Side-chain changes in a minibinder against an antirepressor C-terminal domain-containing protein

The target is an antirepressor protein C-terminal domain-containing protein, possibly a single domain of it: MTIRLSQPQAVLLTELRSAGSKGVFKSTAYSPADHLVAMGYAKWSRKFDNGRSGCLMITPKGVAFKEGRL

The starting design is a helical minibinder of 88 residues: HETEEDREDKIVEAMGSVEARRALDAAEQKLNDTMEKLIEIYDKQMAESKSKKDKKKIEKEFEKIISDTMNTHQSTRRNIVLFFLLLQ

Structure prediction before any mutation:
């Protein structure tokens, strides 16, 4: 059927699109962030606190991603 | 395995509450605004520091501030979710 992000993942991707080059600050343990990074839609531009948190940015693949529907 | 934030997201989704989602979004925006300012201060302090020892001190202080900021944010999320659950 369709490729879909979970709602938290979709919300995060929308947040990343709005933030652009500033990125957003997240814990590296926040699983929607981890999943978007694993899918190649986001990346950690900076990390802090021994890698426990950082600035998350959208990638070109994430910008181009067309949100799936049911 | 699920984090506390993962469970909170699921609870808010199950509620279907626009207000709870909006409150969580506002908390995330406040966190991002706070961190922007803190990172600017950190970058300025790192750029002005004279020695490797000073830089390590600045890094350690900033790590503490980040940890405290994240703990406060997580408490804020928990309180938001509890508040809207009690309104159900």
């Amino acid at each position: 059927m369709t490729i879909r992000l979970s709602q938290p993942q979709a919300v995060l991707l929308t947040e990343l699109r709005s933030a652009g080059s500033k990125g957003v600050f997240k814990s590296t343990a926040y699983s929607p962030a981890d999943h978007l990074v694993a899918m190649g839609y986001a990346k950690w531009s900076r990390k802090f606190d021994n890698g426990r948190s950082g600035c998350l940015m959208i990638t070109p693949k994430g910008v181009a991603f067309k949100e799936g529907r049911l | 395995h699920e984090t506390e934030e993962d469970r909170e997201d699921k609870i808010v989704e199950a509620m279907g509450s626009v207000e709870a989602r909006r409150a969580l979004d506002a908390a995330e925006q406040k966190l991002n605004d706070t961190m922007e300012k803190l990172i600017e201060i950190y970058d300025k302090q790192m750029a002005e520091s004279k020695s490797k020892k000073d830089k390590k001190k600045i890094e350690k202080e900033f790590e503490k501030i980040i940890s405290d900021t994240m703990n406060t944010h997580q408490s804020t999320r928990r309180n938001i979710v509890l508040f809207f659950l009690l309104l159900q």

At the site, target V24, F25 and K26 lie along a strand and face binder helix 2, with the acidic E15 of a target helix nearby. Binder helices 2 and 3 cover the rings of target F25 and F48, the latter flanked by R46 and D49. Binder helix 1 reaches target Q7, Y30 and S31.

All structures and binding effects described here are predicted by a model, and none is an experimental finding. Changes always refer to the binder. Each mutant is made from and compared with the current lead, initially the starting design.

1. E13T with I66T is computed to be unfavorable. In the current lead, binder E13 rests against target Q7, and I66 in helix 3 against target F48 and D49. The mutant cannot be placed reliably on the target. A polar threonine may suit the aromatic ring poorly, but its effect cannot be separated from the shortening at position 13.

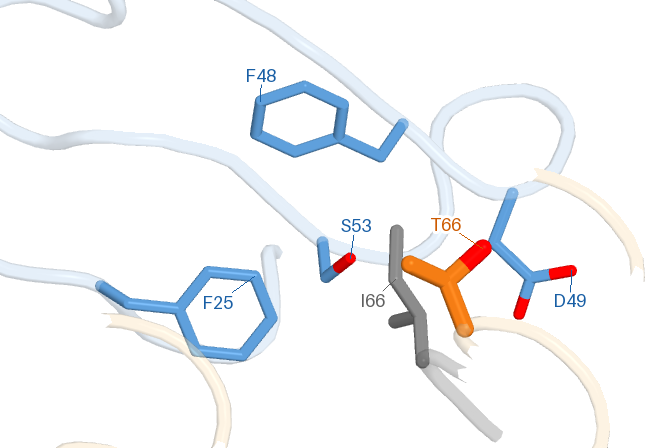
I66T beside target F25, F48 and D49, with the old side chain gray, the new one orange and target residues blue. Throughout, dashed lines are the polar contacts of just the one model drawn; the description keeps to bonds found in a majority of the models.

2. The D43Y mutant is expected to be a much weaker binder. D43, in binder helix 2, forms a salt bridge with target R46. No dependable arrangement emerges with tyrosine, which suggests that a bulky neutral ring cannot stand in for a carboxylate opposite this arginine.

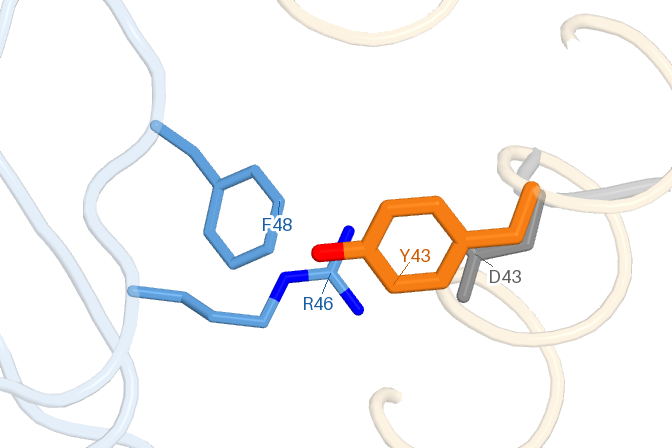
D43Y overlaid on the earlier complex, with target R46 and F48.

3. Together, E13K and F62D are computed to be strongly unfavorable. The first reverses a charge beside target Q7, and the second replaces the helix 3 ring that lies against target F48. Although the new contacts are uncertain, a carboxylate is costly to strip of water and is plausibly a poor partner for phenylalanine. The lysine may also contribute.

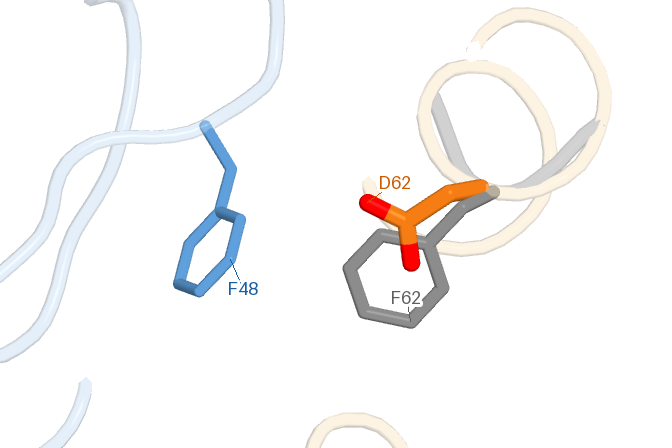
F62D superimposed on the earlier complex, next to target F48.

4. E5Y with L31I leaves predicted binding about the same, and neither change is kept. Binder Y5 contacts target Y30, as the glutamate does, while I31 loses the leucine's steady contact with target F25. Hydrogen bonds from binder D9 to target Y30 and from binder N32 to the target F25 backbone also disappear. The contacts do not explain why these losses are tolerated.

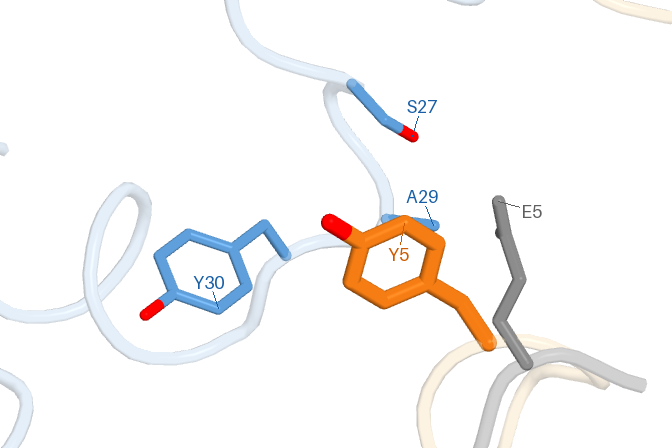
E5Y near target S27, A29 and Y30, with the old binder laid onto the new complex.

5. For L31F, the expectation is a far weaker binder. L31 in binder helix 2 sits against target F25, and with phenylalanine the complex has no well-defined geometry. Since the preceding mutant tolerates losing this contact, crowding by the larger, rigid ring is the likelier cause.

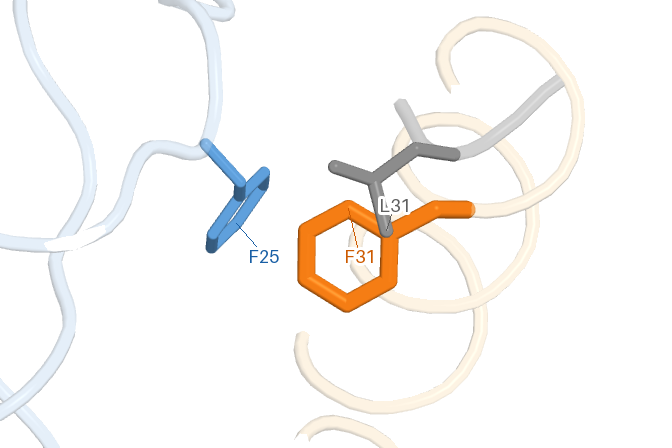
L31F alongside target F25.

6. The pair R21V and S67E is computed to be unfavorable. Binder R21 only grazes target V11, and binder S67 is similarly marginal to target D49. The mutant's placement is unresolved. Glutamate could repel D49, and valine, which favors helices less than arginine does, could unsettle helix 2.

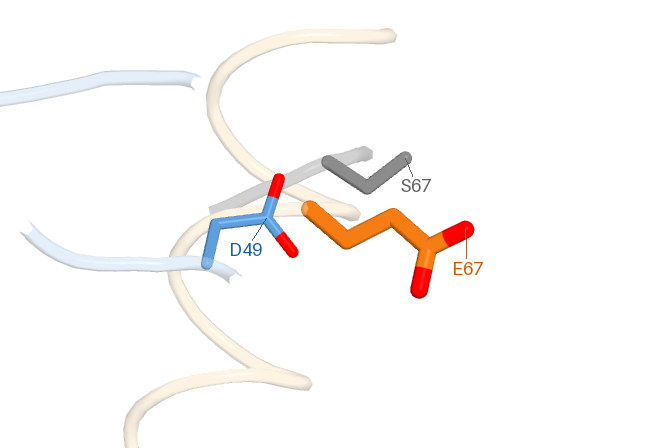
S67E and target D49.

7. Combining E13D and E28H gives what is expected to be a much weaker binder. In the current lead, binder E13 touches target Q7, while E28 makes a salt bridge with target K26 but also lies near the like charge of target E15. The mutant yields no trustworthy complex. Histidine should relieve that repulsion, so its ring may fit poorly, or the shorter D13 may be responsible.

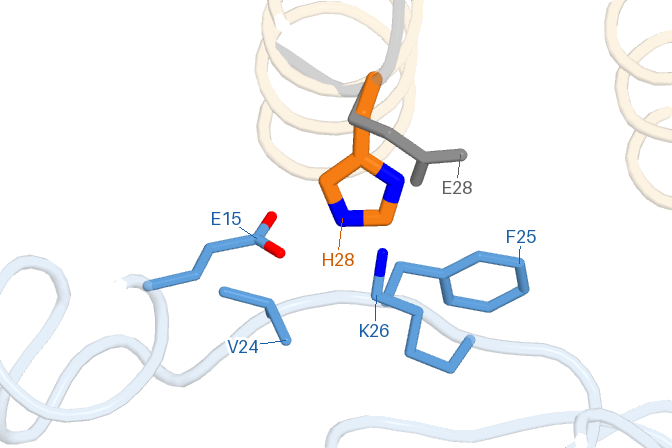
E28H overlaid on the earlier complex, among target E15, V24, F25 and K26.

8. E28Q is computed to be strongly favorable, and the mutant becomes the current lead. Glutamine gives up the salt bridge but hydrogen-bonds to target K26 and the F25 backbone while lying against V24. An amide of nearly the same shape probably helps by removing the repulsion from target E15 and adding a hydrogen-bond donor. Elsewhere, binder E5 takes up a salt bridge with K26, and binder D9 settles against target Y30. The gain comes even though binder D25 approaches target E15, binder N32 loses its hydrogen bond to E15, and binder E63 and I66 loosen from target D49 and F48, respectively.

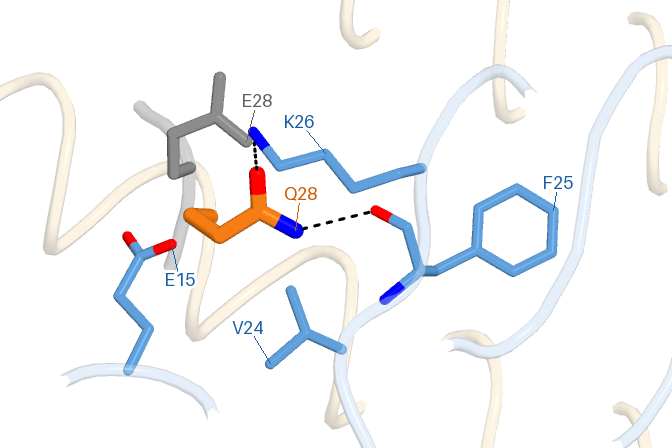
E28Q with target E15, V24, F25 and K26.

9. N32Y is expected to make a far weaker binder. One helical turn from Q28, binder N32 nestles against target V24 and hydrogen-bonds to the F25 backbone. The tyrosine mutant has no reliable placement, presumably because so large a ring cannot reproduce the small amide's close approach to the strand.

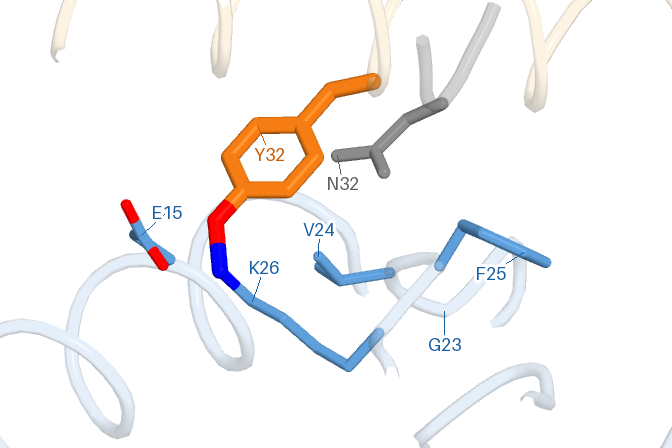
N32Y beside target G23, V24 and F25.

10. On its own, E5Y is computed to be unfavorable. Binder position 5 keeps its contact with target Y30, but the salt bridge to target K26 becomes a hydrogen bond, and binder I66 regains target F48. The charge pair is absent from the starting design, which may explain why tyrosine appears harmless in mutant 4 yet carries a cost here.

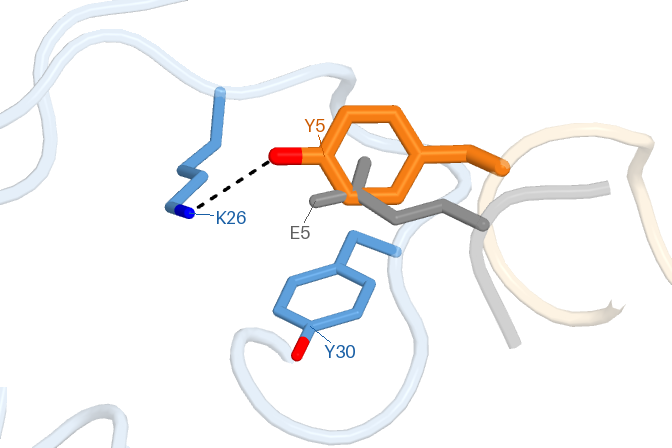
E5Y with target K26 and Y30.

11. A much weaker binder is expected from D9R. In helix 1, the aspartate both lies against target Y30 and hydrogen-bonds to it. Arginine instead contacts target P8, and binder E13 loses its contact with target Q7. A short hydrogen-bond acceptor seems to seat this helix better than a long cation does.

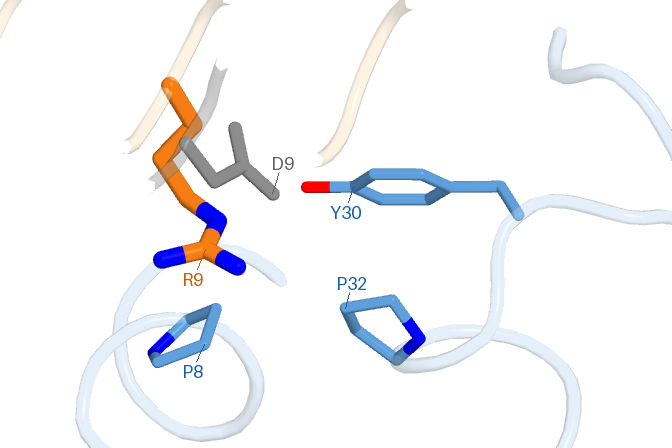
D9R among target P8, Y30 and P32.

12. L31I with Y42R is computed to be highly unfavorable. Binder I31 again lets go of target F25. Binder Y42 merely brushes target R46, whereas R42 brings a positive charge close to it. Binder F62 also loses target F48, and new contacts by binder I39, E63 and I66 do not compensate. Repulsion is the likelier culprit, given mutant 4, although neither change is isolated.

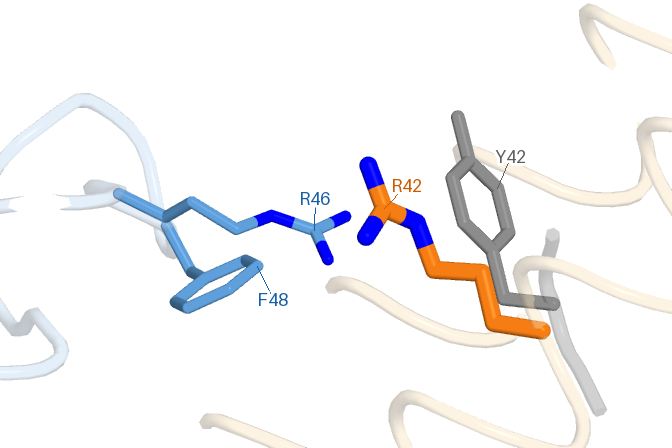
Y42R next to target R46 and F48.

13. The N32L mutant is expected to bind far more weakly. Leucine is close to asparagine in size, but its side chain cannot hydrogen-bond to the target F25 backbone. The complex again becomes ill-defined, suggesting that binder position 32 needs polarity as well as a good fit.

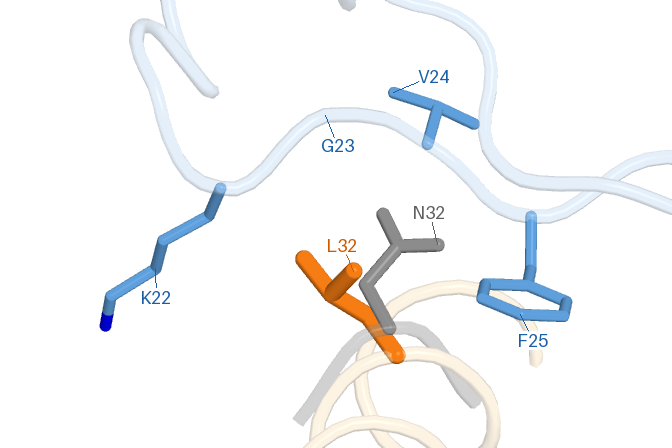
N32L facing target K22, G23, V24 and F25.

14. N32I and S67K together are computed to be very unfavorable. Isoleucine removes the amide that meets the target F25 backbone, while lysine replaces a serine at the fringe of target D49. The geometry is too uncertain to show any new charge pair. The other changes at binder position 32 suggest that losing the amide is enough to explain the result.

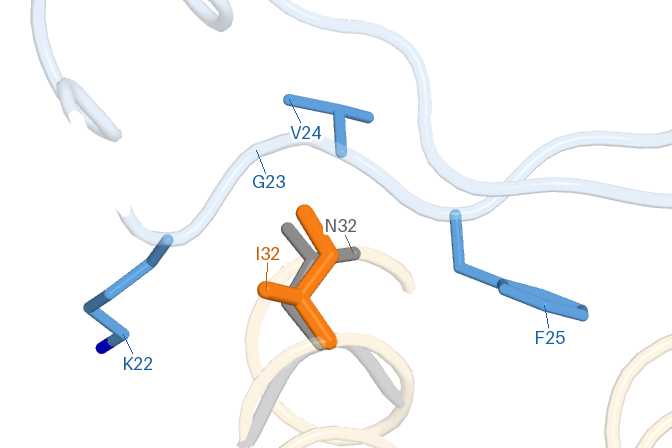
N32I laid onto the earlier complex, near target V24 and F25.

15. I66V is expected to give a stronger binder and joins E28Q in the current lead. Before the change, binder I66 only skims target F25, F48 and S53, whereas valine sits against both rings. Being one carbon smaller and still nonpolar, it may let helix 3 fit more snugly. The similarly sized but polar threonine belongs to the unfavorable pair in mutant 1.

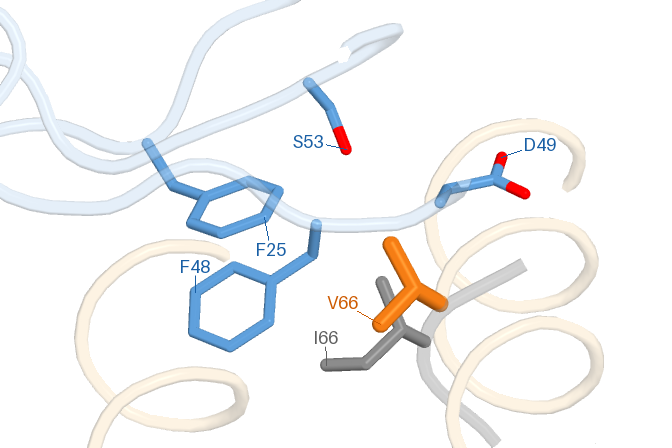
I66V with target F25, F48, D49 and S53.

16. Q28W is computed to be severely unfavorable. It removes the binder amide that lies against target V24 and hydrogen-bonds to K26 and the F25 backbone. No clear binding arrangement remains, probably because the indole is too bulky and cannot repeat that bonding pattern.

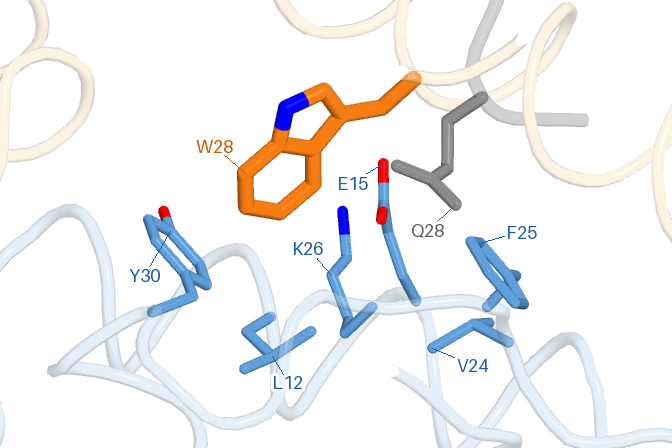
Q28W amid target E15, V24, F25, K26 and Y30.

17. With D25S and E63N, the mutant is expected to be a stronger binder, and it becomes the current lead. Each change removes a binder carboxylate from beside a target one. Binder S25 makes only glancing contact with target E15, while N63 stays against target D49 and adds a hydrogen bond to its backbone. Reduced repulsion is a reasonable explanation, though the share of each change is unknown.

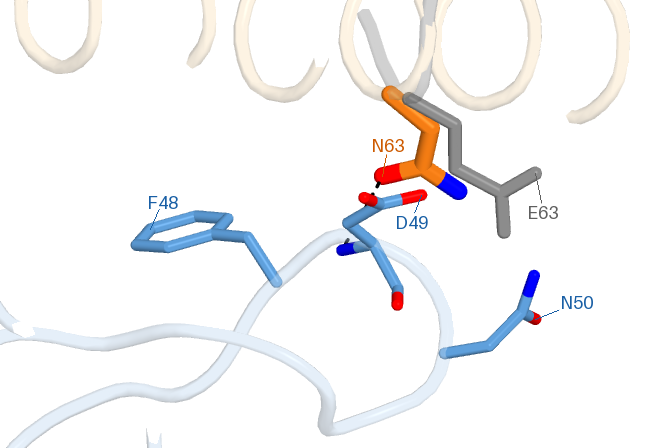
E63N beside target F48, D49 and N50.

18. R21Q with L86A is computed to be roughly neutral, so the current lead stands. Binder Q21 contacts target V11 just as arginine does, and position 86 has no lasting target contact in either form. Binder S25 gains a hydrogen bond to target E15 and binder Q28 rests more closely on target K26, without evident benefit.

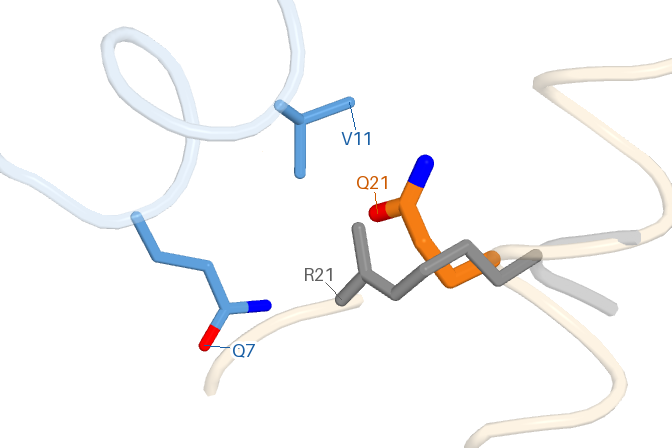
R21Q near target Q7 and V11.

19. S25R with Q28M is expected to produce a much weaker binder. Despite its complementary charge, binder R25 forms no stable contact with target E15. M28 touches target K26 but lacks glutamine's hydrogen bonds and its contact with V24. Binder L31 also leaves target F25, and the salt bridge to target K22 passes from binder D33 to E36. The missing amide probably matters most, although the arginine is not tested separately.

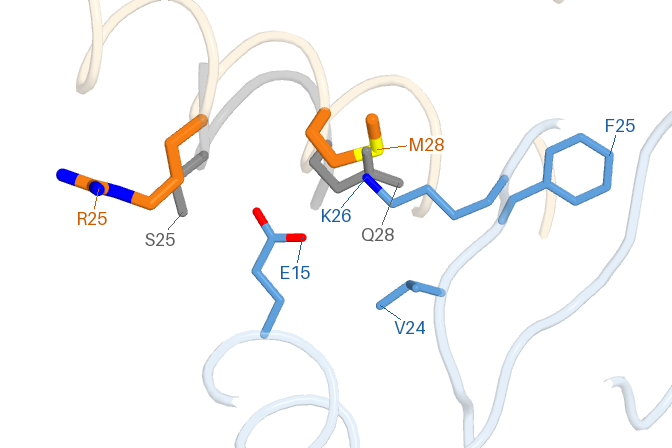
Q28M and S25R with target E15, V24, F25 and K26.

The best design overall is mutant 17, which carries D25S, E28Q, E63N and I66V. Its interface is predicted with confidence, and it is expected to be a much stronger binder than the starting design.

Its sequence is: HETEEDREDKIVEAMGSVEARRALSAAQQKLNDTMEKLIEIYDKQMAESKSKKDKKKIEKEFNKIVSDTMNTHQSTRRNIVLFFLLLQ

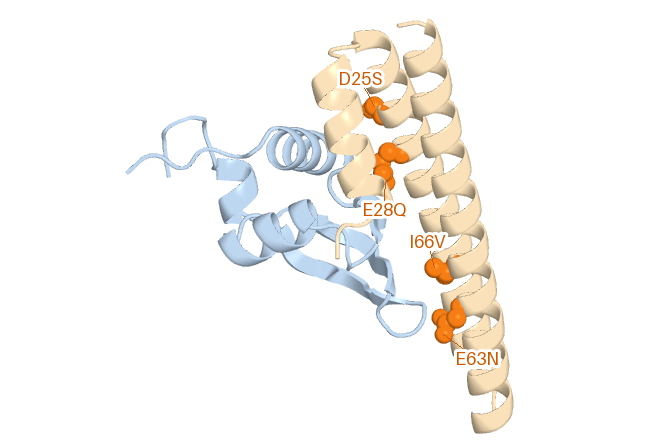
The whole final complex, with the target pale blue, the binder pale orange and side chains that differ from the start as orange spheres.

The predictions favor a binder that meets the target strand at V24 to K26 with neutral amides, Q28 and N32, both hydrogen-bonded to the F25 backbone. The target's F25 and F48 rings call for closely fitting hydrophobic side chains, supplied by binder L31, M35, I39, Y42, F62, V66 and M70. Larger is not necessarily better, since leucine is preferred to phenylalanine at 31 and valine to isoleucine at 66.

Binder acids are favored where they have a partner: E5 with target K26, D9 with target Y30, and D43 with target R46. Near target E15 and D49, the predictions prefer neutral polar side chains, at binder position 28 and, judged as a pair, at 25 and 63. They argue against bulky or nonpolar replacements at 28 and 32 and, on the evidence of paired changes, against a positive charge beside target R46 or a carboxylate against target F48.